The nanobody covered a surface of the BRCT domain of DNA ligase from Rhodococcus jostii that was made mostly of loops: a lysine-bearing turn, a largely hydrophobic stretch around a proline, and the C-terminal tail, with helices alongside.

Target sequence: SIPRNLEGLSIVVTGSLETFSRDQAKEAILIRGGKAAGSVSKKTAFVVVGESPGSKHDKAVELGVPVLDEDGFRRLLEGGPDAVAESGV

Starting nanobody: EVQLVESGGGVVQPGRSLRLSCAASGFELEYGFMHWVRQAPGKGLEWIGNIFNGGYTHYNPSLKSLVTISRDDSTNTLYLQMNSLRAEDTAIYYCARASYYYSRGGYSLEYWGKGTLVTVSS

In silico complex, binder last:
Amino acid sequence: SIPRNLEGLSIVVTGSLETFSRDQAKEAILIRGGKAAGSVSKKTAFVVVGESPGSKHDKAVELGVPVLDEDGFRRLLEGGPDAVAESGV
Amino acid sequence: EVQLVESGGGVVQPGRSLRLSCAASGFELEYGFMHWVRQAPGKGLEWIGNIFNGGYTHYNPSLKSLVTISRDDSTNTLYLQMNSLRAEDTAIYYCARASYYYSRGGYSLEYWGKGTLVTVSS
């Protein structure tokens, strides 16, 4: 079974991803215990940004919410928030 | 004018605990993506952990039983609590603010403090 490594995390996906449809990205989040939110707030854990992101990307920057590209999203799905936590030192 | 100033370092005996502070100015810590990093003499940088705007913390697995990161938004101050200090914990400790964009295995640390030296010695 798929680990629930996103339990309780609110995640927004914006823009177009190369290898996930919008529905695939939402399902990937939901089956791991996360919430696929429609808007960015201070409670949002991550914003996943594809091509041509709209105002949700701008809101993420304004509110200081971490932004993941598609590679980061895959890492998040595979290993949970710990997999995308460290700096690149 | 983002500025980060670490304090609380010094010489401490093995087995003791120590809390480091990082005073932030030029931005609200509540909206910052903050990390602690250390550098032991003659070694590379070692990531300790982070805290982001939602209050979630993550730690280097090798250190997570020894450290706790917290912040006080009313004083705009970030903290690193370290317990059961050992000689190998001797290092310069830095707080840093990361970019919000994850890429190529990590977040870039864009603003750094000057660091505070912790020496664990009997």

Residues are numbered sequentially along each chain, not by an antibody scheme. All structures and effects on binding described here were computed, and experiments would be needed to confirm them.

In the starting model, CDR3 formed backbone hydrogen bonds with target V67, E86 and G88. CDR1 met target K42, including through a salt bridge from binder E30, while CDR2 reached from target A45 and P66 across to D82 and A85. Framework residues L45 and W47 lay against the target's tail. Each edit was made to the working design, meaning the best one up to that point.

## Design 1: Y100P

With Y100P in CDR3, the modelled interface improved greatly. Proline gave up the tyrosine's contact with target G64 but kept the backbone hydrogen bond to target V67, and the neighbouring binder Y101 gained packing against target V61. Proline's ring restricts the backbone, which may have held the loop in a shape suited to this pairing. The edit was carried forward.

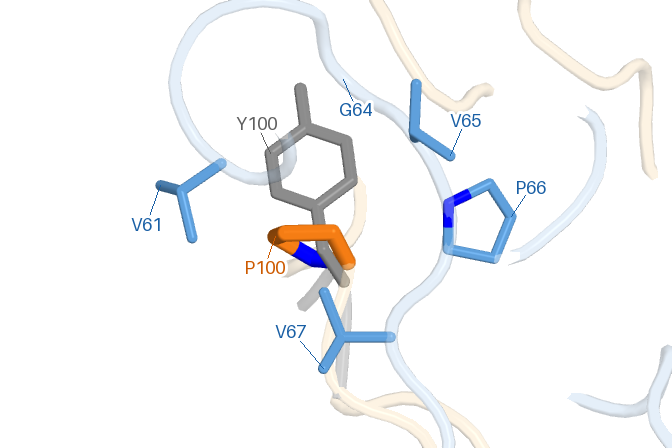
Y100P beside target V61, G64, P66 and V67, with the old side chain in gray, the new one in orange and target residues in blue. The close-ups each come from a single predicted structure, whose polar contacts are dashed; some don't hold up in repeat predictions, and the text doesn't count them.

## Design 2: L109G

The modelled interface deteriorated sharply with L109G, late in CDR3. Leucine had rested against target S87, whereas the glycine could not be placed reliably. Removing the side chain probably took away support for the target's tail and made the binder loop more flexible. Leucine stayed.

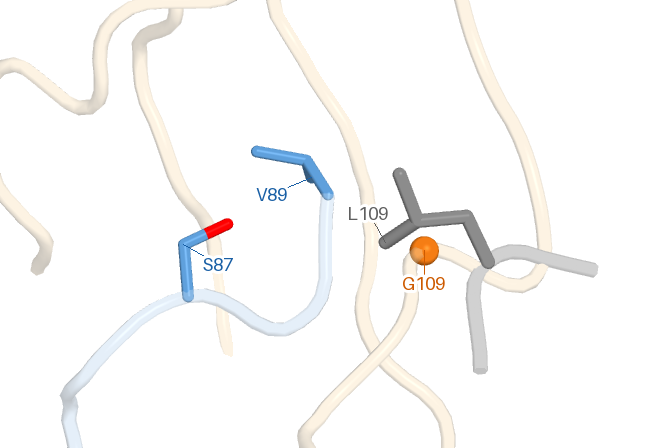
L109G with target S87 and V89.

## Design 3: G54I

G54I in CDR2 improved the modelled interface. Glycine had made no consistent contact, but isoleucine reached target K43 and A45. Nearby, binder N53 gained a hydrogen bond to the backbone of target T44 and contact with target V65, and binder F52 met target A85. A branched hydrocarbon suits an alanine methyl and the aliphatic part of a lysine, so it plausibly covered surface that had gone unused. I54 joined the working design.

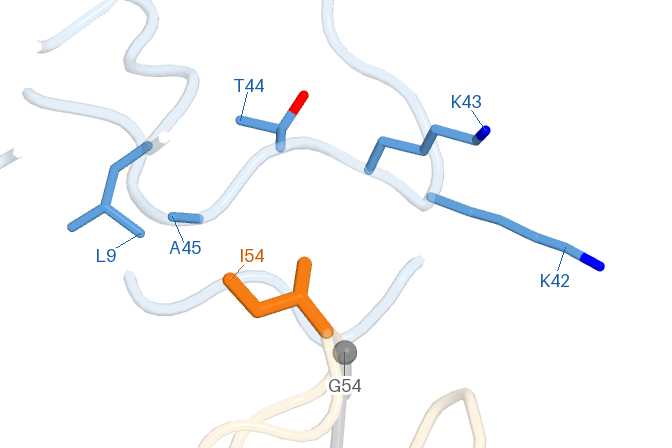
G54I near target L9 and the stretch from K42 to A45.

## Design 4: F33I

After F33I in CDR1, the modelled interface was essentially unchanged. Both side chains lay against target P66, suggesting that this contact did not require an aromatic ring. Elsewhere, binder Y102 lost its packing against target R75. The edit was not taken up from this design.

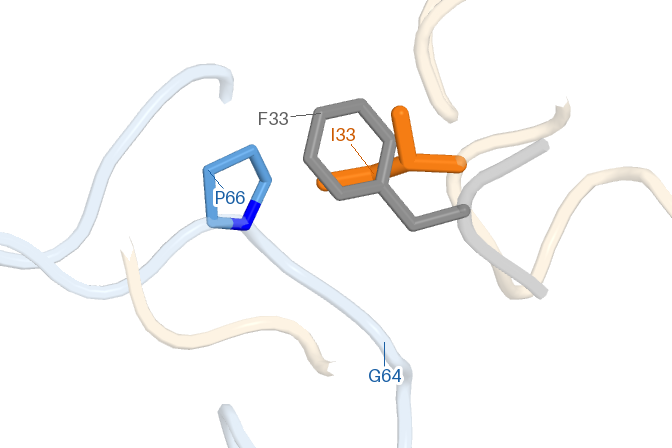
F33I next to target G64 and P66.

## Design 5: Y107L

Y107L in CDR3 made the modelled interface deteriorate severely. Tyrosine had nestled against target P66, V84 and A85 and hydrogen-bonded to the V84 backbone, while its own backbone bonded to target E86, S87 and G88. Leucine only grazed the tail. More distant contacts also went, including the hydrogen bond from binder Y31 to target K42. The broad ring and its hydroxyl appeared to secure the tail in a way the shorter, nonpolar side chain could not, and Y107 was retained.

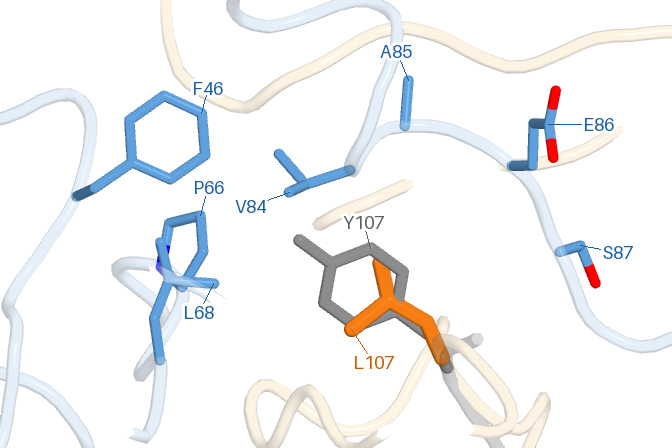
Y107L among target F46, P66, L68 and V84 through S87.

## Design 6: L109H

The modelled interface deteriorated with L109H in CDR3. Leucine's packing against target S87 and V89 was exchanged for a hydrogen bond from histidine to S87, and the backbone of binder Y107 lost its own bond to that serine. Together with the glycine result, this suggested that nonpolar bulk was worth more here than a new polar contact. The working design kept L109.

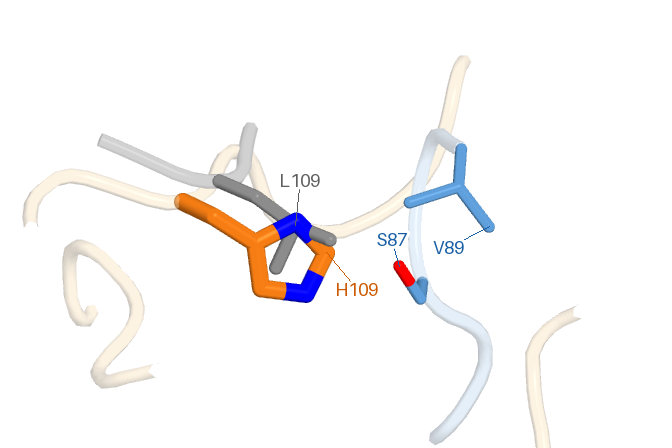
L109H alongside target S87 and V89.

## Design 7: P100F

With P100F in CDR3, the modelled interface deteriorated markedly. Phenylalanine preserved the backbone bond to target V67 and added contacts with target V61 and G64. However, binder Y101 lost target V61, binder V37 lost target V89, and binder N53 lost a hydrogen bond to the backbone of target K42. The ring may have gained its contacts at the expense of the wider fit. Proline remained.

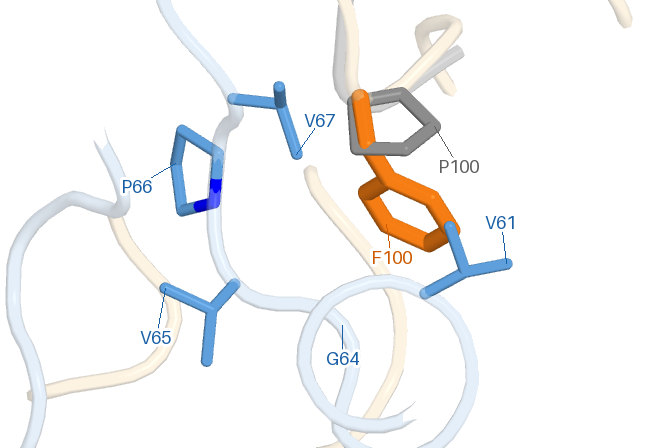
P100F with target V61 and G64 through V67.

## Design 8: H58S

The modelled interface improved with H58S in CDR2. Histidine had touched target P81, D82 and A85 and hydrogen-bonded to D82; serine kept only the bond and packing with D82. Binder Y56 meanwhile left target L9 to lie against P81 and D82, adding its own hydrogen bond to the aspartate, although binder Y102 lost one to the backbone of target A83. The smaller donor probably left room for Y56 to approach this helix. S58 was carried forward.

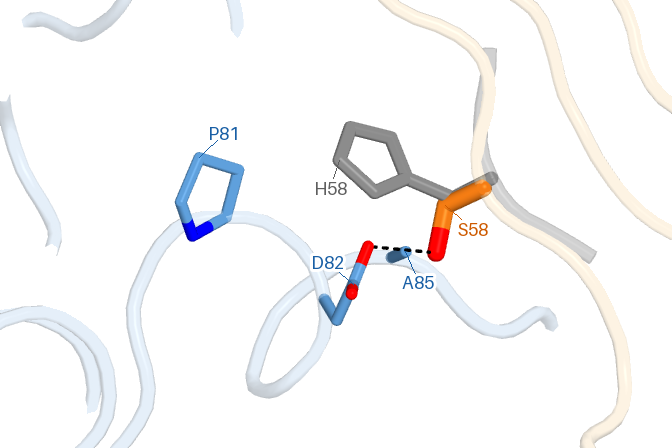
H58S facing target P81, D82 and A85.

## Design 9: F33I

F33I, now made in the presence of S58, improved the modelled interface. Isoleucine again took over the contact with target P66. Binder N50 gained packing against target A85, and binder Y102 recovered its bond to the backbone of target A83. Against that, binder N53 lost contacts with target K42 and V65, and binder Y107 lost its backbone bond to target G88. These exchanges did not clearly explain the gain, but the contrast with design 4 suggested that the edit depended on its surroundings. I33 entered the working design.

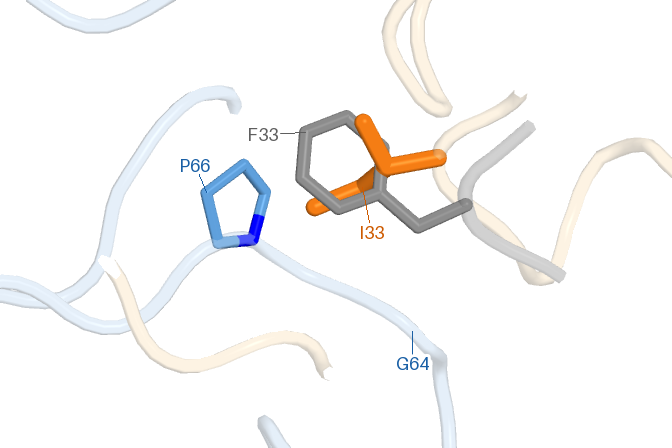
F33I shown with target G64 and P66.

## Design 10: P100F

When P100F was made in the updated working design, the modelled interface deteriorated. The backbone bond to target V67 survived, while side-chain contact shifted from target V61 to G64. Binder F52 traded target P66 for P81 and V84, binder N50 lost its bond to the backbone of target A85, and binder W47 lost target S87. The losses differed from those in design 7, but again reached well beyond the edited residue. P100 was kept.

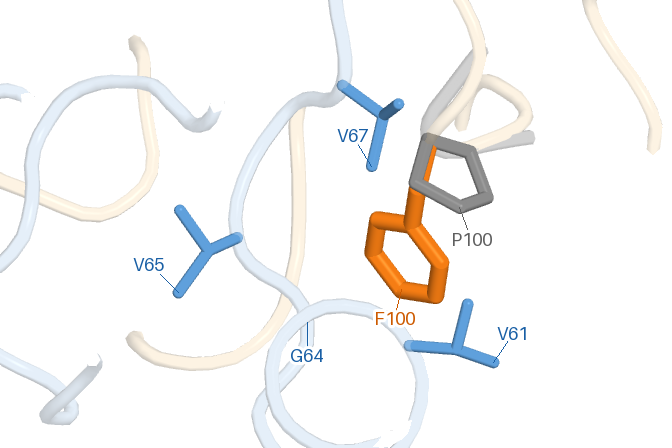
P100F near target V61, G64, V65 and V67.

## Design 11: F52L

F52L in CDR2 left the modelled interface about the same. Leucine held on to target F46 and P66 but not A85. Binder N53 gained contact with target V65, while binder Y56 lost packing against target D82, and binder Y107 lost target P66 and its hydrogen bond to target V84. Either hydrophobic side chain seemed adequate for this nonpolar patch, and F52 stayed.

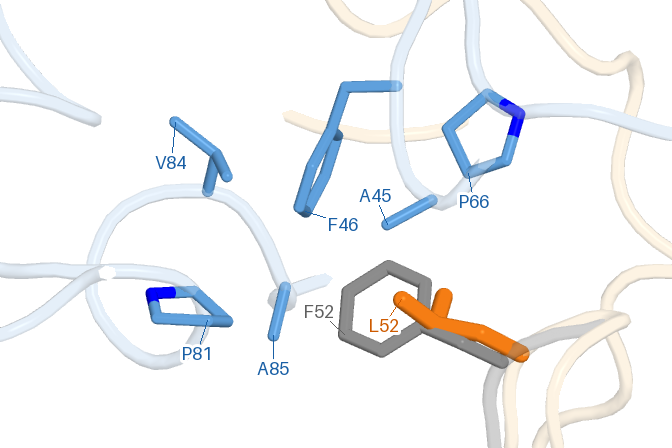
F52L amid target A45, F46, P66, P81, V84 and A85.

## Design 12: I33V

The modelled interface held steady with I33V in CDR1. Valine, one carbon smaller, still reached target P66. Binder F52 picked up target P81 and binder Y107 regained its backbone bond to target G88, without a clear net benefit. Both beta-branched residues appeared to fit, and the working design retained isoleucine.

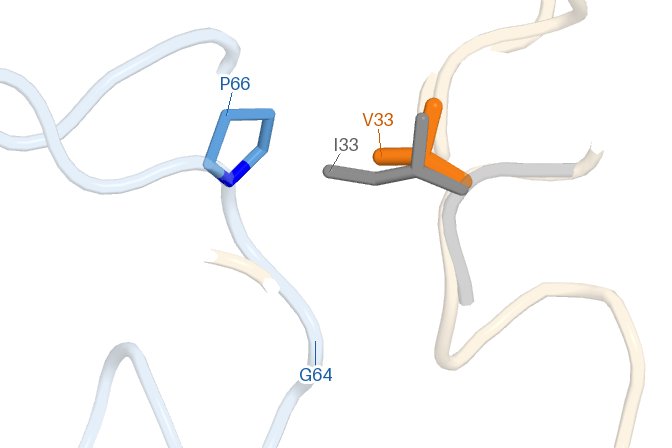
I33V beside target G64 and P66.

## Design 13: G105Y

G105Y in CDR3 made no appreciable difference to the modelled interface. Glycine and tyrosine formed the same backbone hydrogen bond with target G88, and the added ring found no partner on the target. This position apparently contributed through its main chain. The edit was set aside.

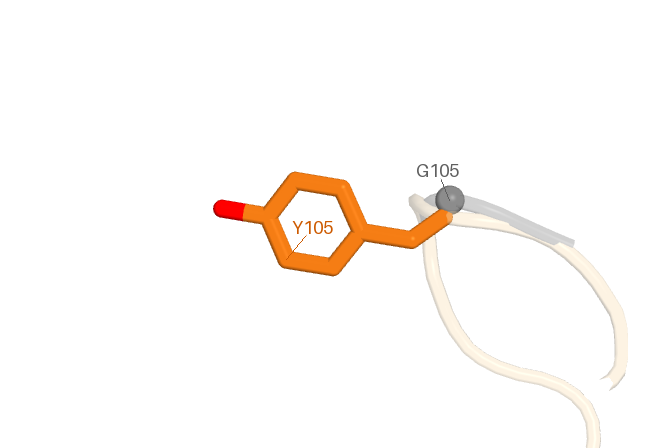
G105Y, with no target residue near enough to be drawn.

## Design 14: N53H

With N53H in CDR2, the modelled interface stayed much as it was. Histidine maintained the hydrogen bond to the backbone of target T44 and lay against target A45, V65 and P66 instead of G64. Both side chains can donate a hydrogen bond, which may have mattered more than the extent of packing. N53 remained.

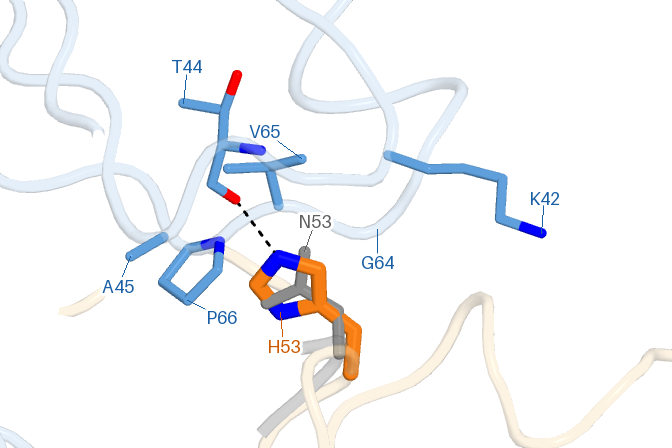
N53H with target K42, T44, A45 and G64 through P66.

## Design 15: Y101F

The modelled interface was practically unchanged by Y101F in CDR3. Removing the hydroxyl cost a hydrogen bond to target H57, but the ring still sat against target H57, V61 and V67, and binder Y107 gained a backbone bond to target G88. The ring's packing was probably the main contribution at this position. Tyrosine was kept.

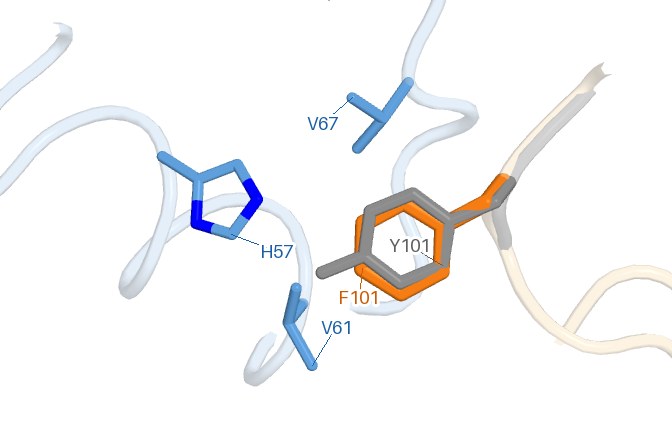
Y101F against target H57, V61 and V67.

## Design 16: P100W

P100W in CDR3 caused the modelled interface to deteriorate. Tryptophan kept proline's contacts with target V61 and V67, adding a hydrogen bond to the V61 backbone and packing against target G64. Binder Y101, however, lost its contact with V61. Like tyrosine and phenylalanine, tryptophan ranked below proline, suggesting that a compact, constrained residue counted for more here than extra contacts. The edit was not carried forward.

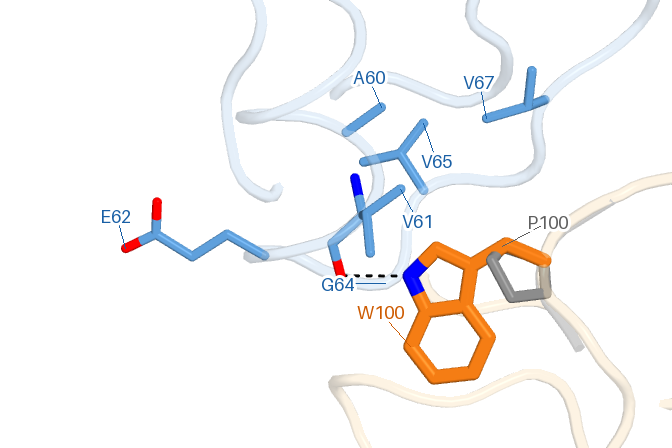
P100W near target A60, V61, E62, G64, V65 and V67.

## Design 17: S103T

After S103T in CDR3, the modelled interface was about the same. Neither serine nor threonine made lasting contact with the target, so the extra methyl group presumably had nothing to engage. The working design kept S103.

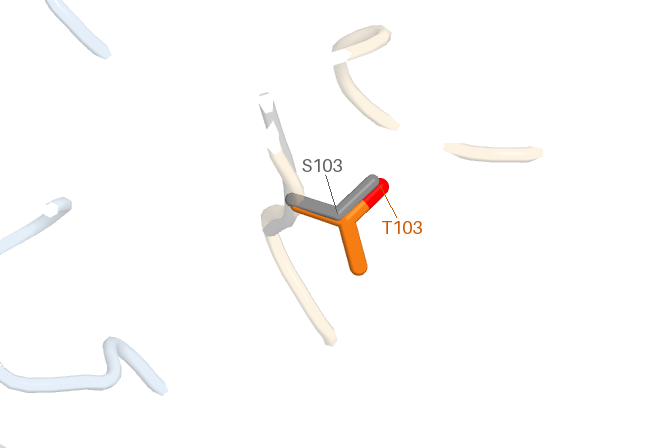
S103T, with no target residue within drawing range.

## The resulting nanobody

The best overall was design 9, which combined F33I, G54I, H58S and Y100P. Its modelled interface was greatly improved over the start and was predicted with confidence.

Final sequence: EVQLVESGGGVVQPGRSLRLSCAASGFELEYGIMHWVRQAPGKGLEWIGNIFNIGYTSYNPSLKSLVTISRDDSTNTLYLQMNSLRAEDTAIYYCARASPYYSRGGYSLEYWGKGTLVTVSS

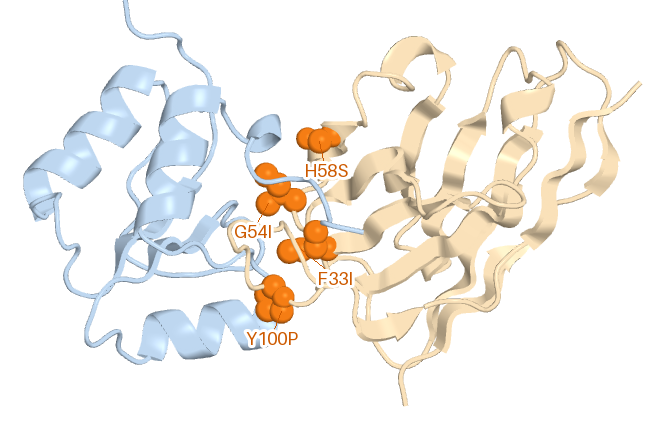
The whole final complex, with the target in pale blue, the binder in pale orange and the side chains that differ from the start as orange spheres.

## What this target wants from a binder

The predictions favored a CDR3 that paired its backbone with target V67 and the C-terminal tail, supported by well-placed side chains. On the binder, that meant proline at 100, an aromatic ring at 101 against target H57, V61 and V67, tyrosine at 107 bridging target P66 and the tail, and leucine at 109 against target S87 and V89. Binder Y102 and the salt bridge from binder E30 to target K42 also featured in the interface, but neither was tested by an edit.

In the other binder loops, the predictions favored isoleucine or valine at 33 once S58 was present, phenylalanine or leucine at 52 against target F46 and P66, and isoleucine at 54 to cover target K43 and A45. Either hydrogen-bond donor tried at 53 served for the backbone of target T44, and a small donor at 58 suited target D82.

They disfavored aromatic residues at binder position 100, leucine in place of Y107, and glycine or histidine in place of L109. Enlarging binder residues 103 or 105, whose side chains did not engage the target, brought no predicted benefit.